Client: The target is a DSBA-like thioredoxin domain-containing protein from an unclassified Phenylobacterium, with this sequence: MSDEPKEPLELTYYSDVLCVFAYASEVKLKALQEAHGRHLKITRRICDSFGDTAKKIGEGWREKGGWEGYADHVSEIADRFDHIALHGDVWRKVRPASSYSAHLLLKALEVAGADEQRLGNAAWALREAFFAGAADIGRWDVQRDVLRNAGIQLDAAEAAIGDGRAFAALAADLTAAEEQKIEGSPSFVLPDDRQKLYGDVGFRILDTNVRERLRRPEAGEPAWC

My starting design is a 90-residue minibinder: GVKTYTVNVEDDDGNVTPVVMSLDDENEEISELKIVGENLSEEQAEKVTEAVFEVADEKVPLPVEIKLKDDKYDMKFKGKIDIDELLELL

Computed backbone of the complex, before any changes:
């Protein structure tokens, strides 16, 4: 007779807050959580795609139209999605230097005890402020205003930055992403290195992978690992 | 060696898109399957993904990497798989 509560399946979502595909994917995470309820736990981690945007975009896109070419590329991506908004100044005029300080603040909220819903709301508020509102969320003062306007208290998070815990949590995420060979944002990882999905992964493929893993929660070790 | 197959994936509306499958069975216990398709609809990509899960050996659930970028579906699967059964499903 089993009375043990069944642990939820963990889906780890690796993203960078400045990634347009991650911005577009937030609705899929919400839908996936609603579809599976308490059987699914979505855990957010940071991976680095926009840590140095001058290098990634200013230099890396020089042969492809530079900042303007990248802004057009992001606009073409955003046009594929009916429910996200993109401000015309994104990357064209508003060019956050790095996603790192916004990531630090999100990790600070986490180590200060924010639950998954509050973390998701904070990440969404930052993404929406940048993509839809053209706010430079690479700036500390902008991040703080965005989160306070979203009703998120920052005192404990700022203390976690000041005492180093948020830096350690960010470093742990970046190390985990490297160890799990995360190619970029967004990536979706299921436990025990069984399934890893990267890029513009639609809800149906995400759901198929979750359902397959729920069908086989205790799988044997892979033969070659 | 590596064997290559081209398979036409049909969705419920009758749209057909080819995928290329590469099977490396150098290790007789574990095969590496790569599937690449361009401009697959989400339904077609789901069908390919589900077919692999259907024919994969349930006793050895093995790493699946799926990448969807630049209109390209790219899957890597390492495991024991009946390629003929997979082709029949698709």
């Amino acid at each position: 007779m089993s009375d043990e509560p069944k642990e939820p399946l963990e889906l780890t979502y690796y993203s960078d807050v400045l990634c347009v595909f991650a911005y577009a994917s937030e609705v899929k995470l919400k839908a996936l959580q609603e579809a599976h309820g308490r059987h699914l736990k979505i855990t957010r981690r940071i991976c680095d795609s926009f840590g140095d945007t001058a290098k990634k975009i200013g230099e890396g896109w020089r042969e492809k139209g530079g900042w303007e070419g990248y802004a057009d590329h992001v606009s073409e991506i955003a046009d594929r999605f009916d429910h996200i908004a993109l401000h015309g100044d994104v990357w064209r005029k508003v060019r956050p230097a790095s996603s790192y300080s916004a990531h630090l603040l999100l990790k600070a909220l986490e180590v200060a005890g924010a639950d998954e819903q509050r973390l998701g709301n904070a990440a969404w508020a930052l993404r929406e402020a940048f993509f839809a509102g053209a706010a430079d969320i690479g700036r500390w003062d902008v991040q703080r205003d965005v989160l306070r306007n979203a009703g998120i208290q920052l005192d404990a998070a700022e203390a976690a930055i000041g005492d180093g815990r948020a830096f350690a949590a960010l470093a742990a995420d970046l190390t985990a992403a490297e160890e799990q060979k995360i190619e970029g944002s967004p990536s979706f990882v299921l436990p025990d290195d069984r399934q890893k999905l990267y890029g513009d992964v639609g809800f149906r493929i995400l759901d198929t992978n979750v359902r397959e893993r729920l069908r086989r929660p205790e799988a044997g070790e892979p033969a070659w690992c | 060696g590596v064997k290559t197959y081209t398979v036409n994936v049909e969705d419920d509306d009758g749209n057909v898109t080819p995928v290329v499958m590469s099977l490396d069975d150098e290790n007789e216990e574990i095969s590496e399957l790569k599937i690449v398709g361009e401009n697959l609809s989400e339904e077609q990509a789901e069908k390919v993904t589900e077919a692999v899960f259907e024919v994969a050996d349930e006793k050895v659930p093995l790493p699946v990497e799926i990448k969807l970028k630049d209109d390209k579906y790219d899957m890597k699967f390492k495991g024991k798989i009946d390629i003929d059964e997979l082709l029949e499903l698709l």

How does it sit?

Consultant: Every structure and binding outcome here is a computational prediction, not a measurement. The binder's fourth strand pairs with the target's strand around Lys196 to Tyr198, with backbone hydrogen bonds from binder Val64, Ile66 and Leu68. Its first helix lies along a target helix: Glu42 hydrogen-bonds to the backbone of target Phe203, Glu46 forms a salt bridge with Arg204, and Phe53 rests against Thr208, Asn209 and Glu212.

Client: The first step makes two swaps in the binder, p.Val64Ala and p.Asp71Leu. What happens?

Consultant: A predicted loss. Ala64 keeps the strand pairing but gives up valine's contact with target Gln195. In a loop, Asp71 only grazes target Arg80, and leucine finds no lasting partner. The smaller strand residue may be the cost, though either swap could contribute.

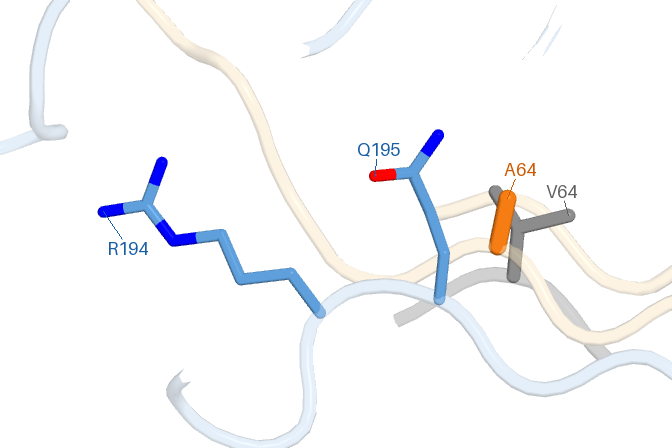
The swap p.Val64Ala near target Arg194 and Gln195, with the old side chain gray, the new one orange and target residues blue. Here and below, any dashes link polar atoms that lie close in one sampled model; a bond that most other predictions lack is treated as absent in the text.

Client: What about p.Glu42Gly with p.Glu65Asp?

Consultant: That also gives a predicted loss. Glycine has no side chain to bond with the backbone of target Phe203. On the strand, the shorter Asp65 still touches target Lys196 but loses the salt bridge. The starting design remains the working design.

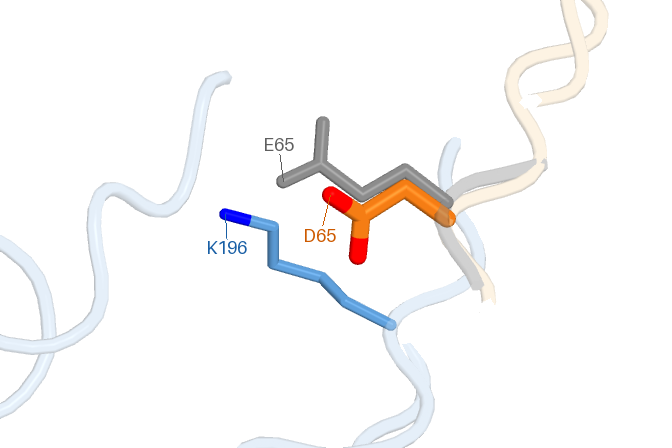
The swap p.Glu65Asp beside target Lys196.

Client: And p.Glu43Tyr with p.Ile66Glu?

Consultant: The predicted loss is large. Helix position 43 only brushes target Arg204 either way. Glu66 keeps the strand pairing and adds a hydrogen bond to target Asn209, but it puts a charge against hydrophobic Leu197, which probably costs more than that bond repays.

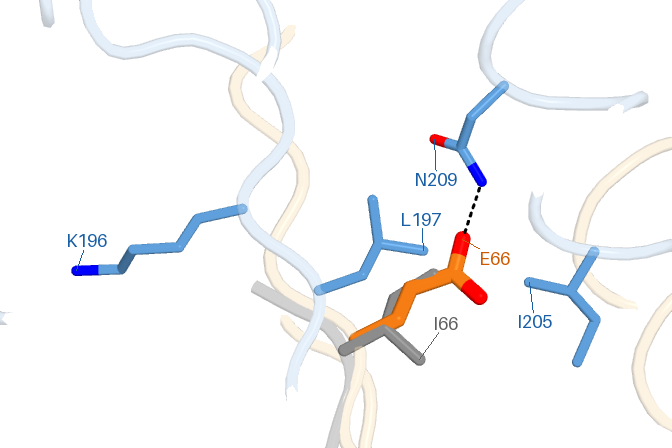
The swap p.Ile66Glu among target Lys196, Leu197, Ile205 and Asn209.

Client: How do p.Glu42Leu and p.Glu65Gln fare?

Consultant: Predicted binding is essentially unchanged. Leu42 trades the hydrogen bond to target Phe203 for contact with Gly202. Gln65 loses the salt bridge but lies against target Lys196 and Trp224. New packing may offset the lost polar bonds. Neither swap is kept.

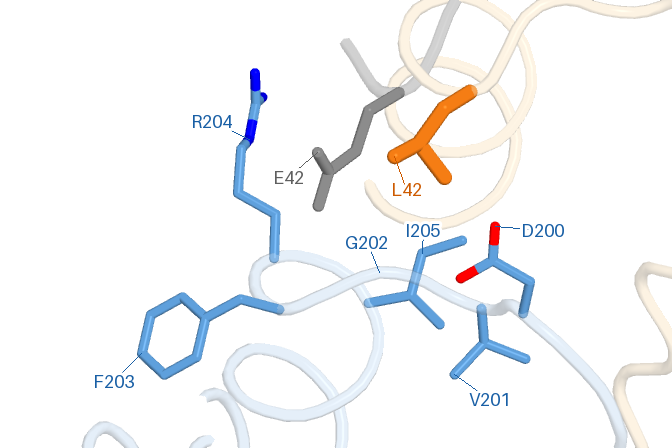
The swap p.Glu42Leu beside the target stretch from Asp200 to Ile205.

Client: Next come p.Tyr73Asn and p.Lys78Val, in the fifth strand.

Consultant: They bring a large predicted loss, and the variant cannot be placed on the target with confidence. Beforehand, Tyr73 only skims target Ile205 and Lys78 leans on Trp224. Those modest contacts don't explain the result; a disturbed binder fold is one possibility.

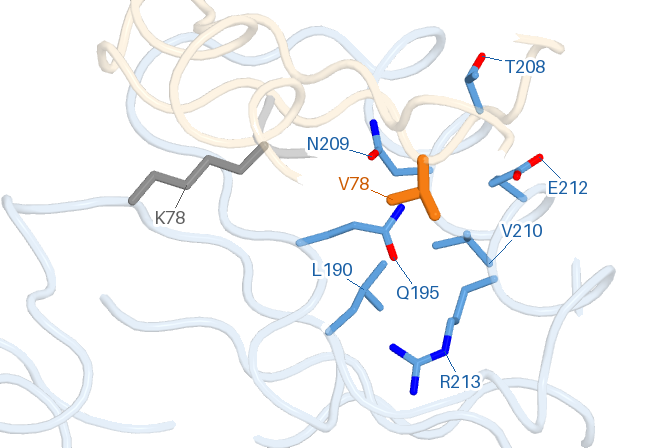
The swap p.Lys78Val, with the variant laid onto the earlier pose, shown with target residues including Gln195, Asn209 and Glu212.

Client: What do p.Glu42Asp and p.Leu68Val do?

Consultant: They yield a predicted gain. Asp42 bonds to the backbones of both target Phe203 and Arg204, and nestles against Gly202 and Arg204. A short acidic side chain suits the start of a helix, where backbone NH groups lack partners. Val68, whose branched shape favors strands, keeps its pairing and its contact with target Val201 while adding Asp200. The credit can't be divided, and both swaps enter the working design.

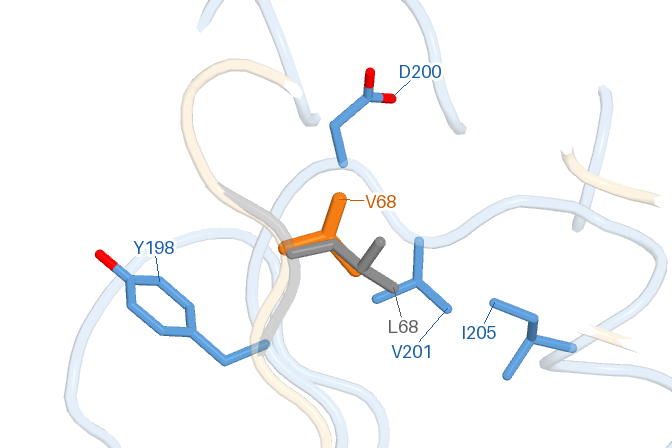
The swap p.Leu68Val among target Tyr198, Asp200, Val201 and Ile205.

Client: On that design, what about p.Glu65His with p.Ile66Leu?

Consultant: A large predicted loss follows. His65 makes only glancing contact with target Lys196, where glutamate packs. Leu66 keeps the pairing and reaches target Ile205 as well as Leu197, but Asp42 loses its hold on Gly202 and Arg204. The altered strand may shift how the binder's helix sits.

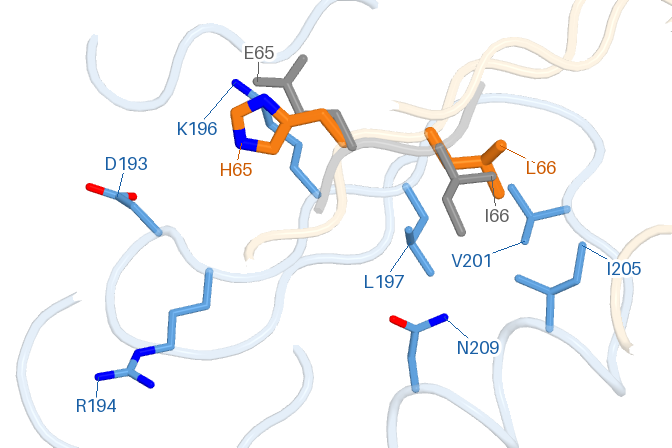
The swaps p.Ile66Leu and p.Glu65His, with target residues including Lys196, Leu197 and Ile205.

Client: Now p.Glu50Ser and p.Phe53Val, on the helix?

Consultant: Here too the predicted loss is large. Ser50 scarcely reaches target Thr208, which Glu50 rests on. Val53 keeps only Glu212 from the patch phenylalanine covers, and binder Thr49 also leaves Thr208. The smaller side chains seem to leave the two helices poorly fitted.

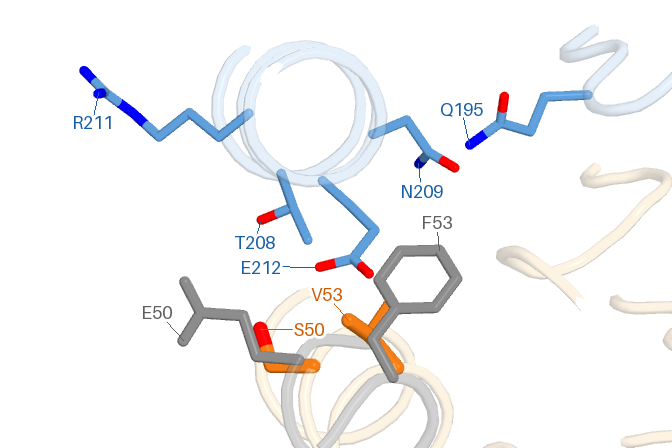
The swaps p.Phe53Val and p.Glu50Ser facing target Thr208, Asn209, Arg211 and Glu212.

Client: And p.Phe53Met with p.Glu65Lys?

Consultant: The pair comes out as a predicted loss. Methionine is hydrophobic but lacks the broad ring, and it contacts target Glu212 without Thr208 or Asn209. Lys65 has little contact with target Lys196, plausibly because like charges repel.

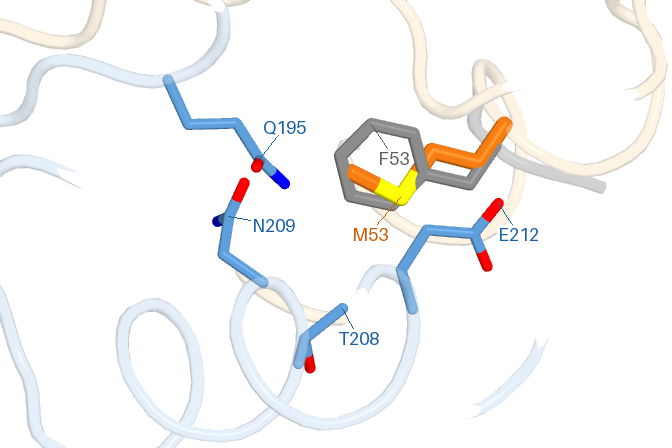
The swap p.Phe53Met near target Gln195, Thr208, Asn209 and Epsilon-free Glu212.

Client: What if p.Phe53Val comes with p.Glu50Ala?

Consultant: That is a large predicted loss. Alanine hardly reaches target Thr208, Val53 again holds only Glu212, and Asp42 slips from Gly202 and Arg204. Alanine favors helices yet fares like serine, which suggests missing bulk matters more here than helix stability.

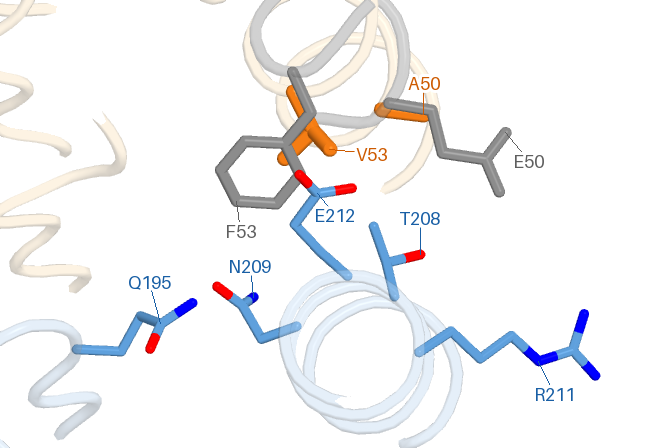
The swaps p.Phe53Val and p.Glu50Ala opposite target Thr208, Asn209, Arg211 and Glu212.

Client: How about p.Glu46Arg and p.Lys69Leu?

Consultant: The prediction stays about level. Arg46 still lies against target Arg204, but the salt bridge becomes a meeting of like charges. On the strand, Leu69 settles on target Tyr198, which lysine barely reaches in the working design. The effects may cancel, or both may be small. Neither swap carries forward.

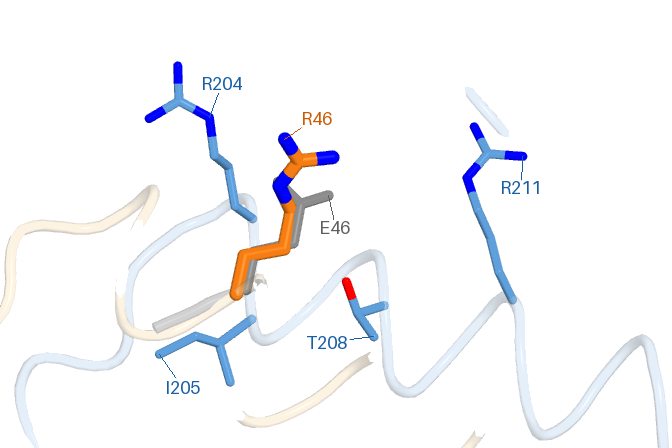
The swap p.Glu46Arg near target Arg204, Ile205, Thr208 and Arg211.

Client: Then p.Glu46Leu with p.Phe53Asp?

Consultant: A loss is predicted. Leu46 gives up the salt bridge, though it touches target Arg204, Ile205 and Thr208. Asp53 loses the ring's packing and brings a negative charge close to target Glu212, a likely penalty. Asp42 also loses part of its grip.

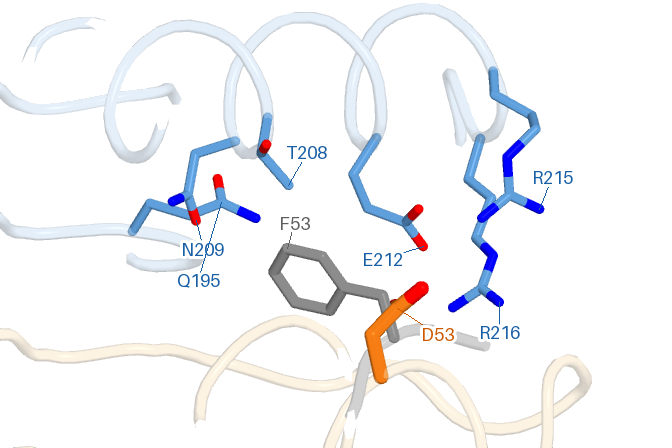
The swap p.Phe53Asp, with target residues including Thr208, Asn209 and Glu212.

Client: What comes of p.Phe53Arg and p.Tyr73Trp?

Consultant: Another predicted loss. Arg53 hydrogen-bonds to target Asn209 and touches Glu212, but it leaves Thr208, and binder Thr49 and Glu50 stop packing there, although Glu50 gains a hydrogen bond. Trp73 makes no lasting target contact. Polar bonds apparently don't replace the close fit.

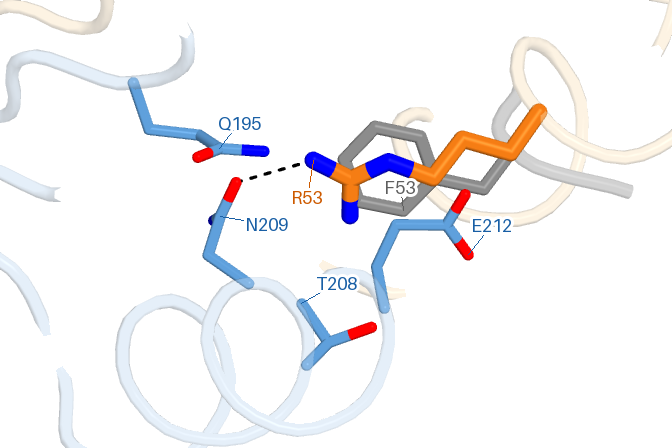
The swap p.Phe53Arg facing target Gln195, Thr208, Asn209 and Glu212.

Client: And p.Lys59Arg with p.Tyr73Arg?

Consultant: There is no appreciable predicted change. Loop residue 59 goes from grazing target Arg216 to having no steady partner, and residue 73 exchanges a faint contact with target Ile205 for one with Asp200. Both seem peripheral, and the working design stands.

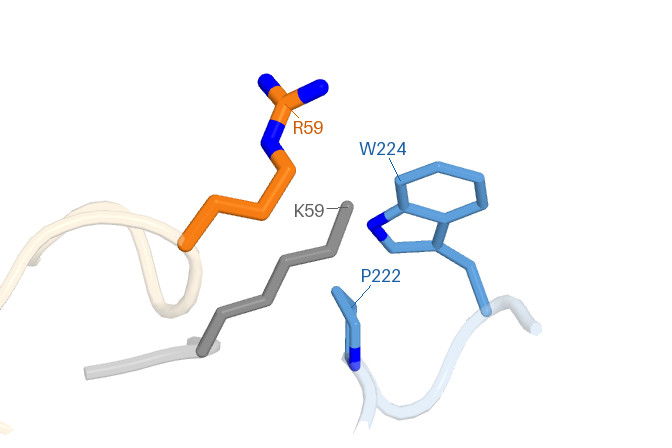
The swap p.Lys59Arg, shown with target Pro222 and Trp224.

Client: What about p.Phe53Tyr with p.Ile66Leu?

Consultant: These conservative swaps give a predicted loss. Tyr53 keeps phenylalanine's contacts and adds a hydrogen bond to target Asn209, while Leu66 again adds Ile205. Binder Pro61 loses a backbone bond to target Arg194, but so it does in steps with no net change, so the contacts don't explain this. Leucine may suit the strand less well than isoleucine.

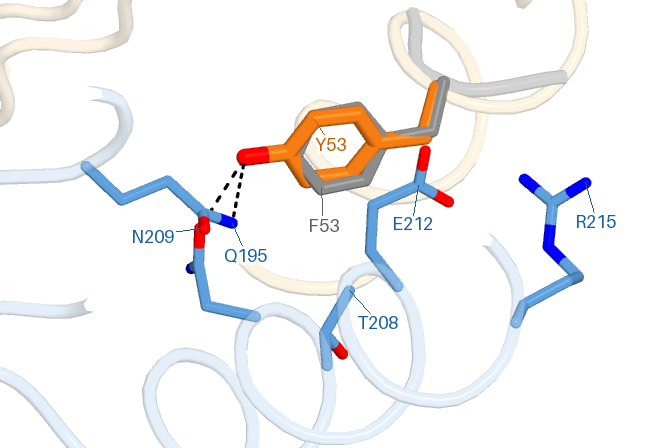
The swap p.Phe53Tyr near target Thr208, Asn209, Glu212 and Arg215.

Client: And p.Ala45Gly with p.Lys69Met?

Consultant: The result is a predicted gain. Met69 lies against target Tyr198, where a flexible, uncharged side chain suits the aromatic ring, and binder Asp71 gains a salt bridge with target Arg80. Gly45, in the helix, loses most of alanine's contact with target Ile205, perhaps easing the fit. Leu69 also reaches Tyr198 without a net gain, so that contact alone can't take the credit. Both swaps are kept.

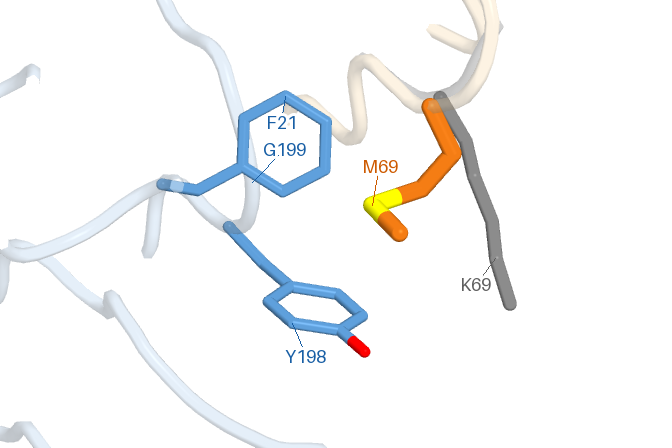
The swap p.Lys69Met beside target Phe21, Tyr198 and Gly199.

Client: Which design is best overall?

Consultant: The one carrying p.Glu42Asp, p.Ala45Gly, p.Leu68Val and p.Lys69Met. It shows a large predicted gain over the start, with a confidently modelled interface. Its sequence is: GVKTYTVNVEDDDGNVTPVVMSLDDENEEISELKIVGENLSDEQGEKVTEAVFEVADEKVPLPVEIKVMDDKYDMKFKGKIDIDELLELL

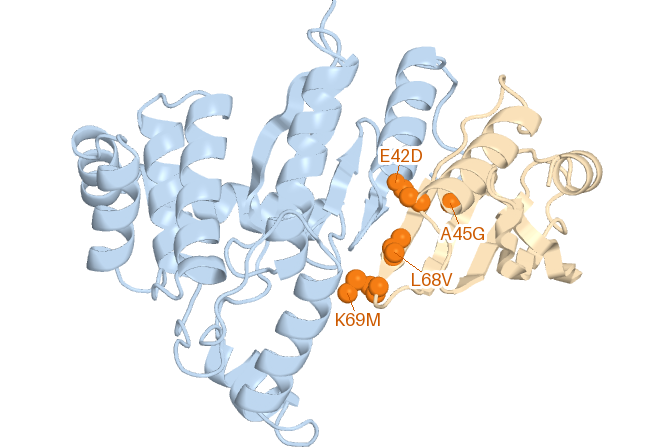
The whole final complex, with the target pale blue, the binder pale orange and side chains that differ from the start as orange spheres.

Client: So what does this target want from a binder?

Consultant: The predictions favor a paired strand beside a closely fitted helix, though every swap comes with a partner, so individual preferences are inferences. On the binder's strand, they favor branched hydrophobic residues: Val64 against target Gln195, Ile66 against Leu197 and Val68 against Val201. Glutamate or glutamine at 65 suits target Lys196, and Met69 suits Tyr198.

On the binder's helix, they favor Asp42 capping the target backbone from Phe203 to Ile205, room for Gly45, Thr49 and Glu50 against target Thr208, and Phe53 across Thr208, Asn209 and Glu212. Acidic residues meet the target's arginines in the final model: Glu46 with Arg204 and Arg211, Glu50 with Arg211, Glu58 with Arg215 and Asp71 with Arg80. Position 46 appears more tolerant than 53, where every replacement accompanies a predicted loss.

The predictions argue against shrinking binder positions 50, 53 or 64, putting a charge or leucine at 66, and placing like charges opposite target Lys196 or Glu212. They also discourage trading a close fit for an extra hydrogen bond.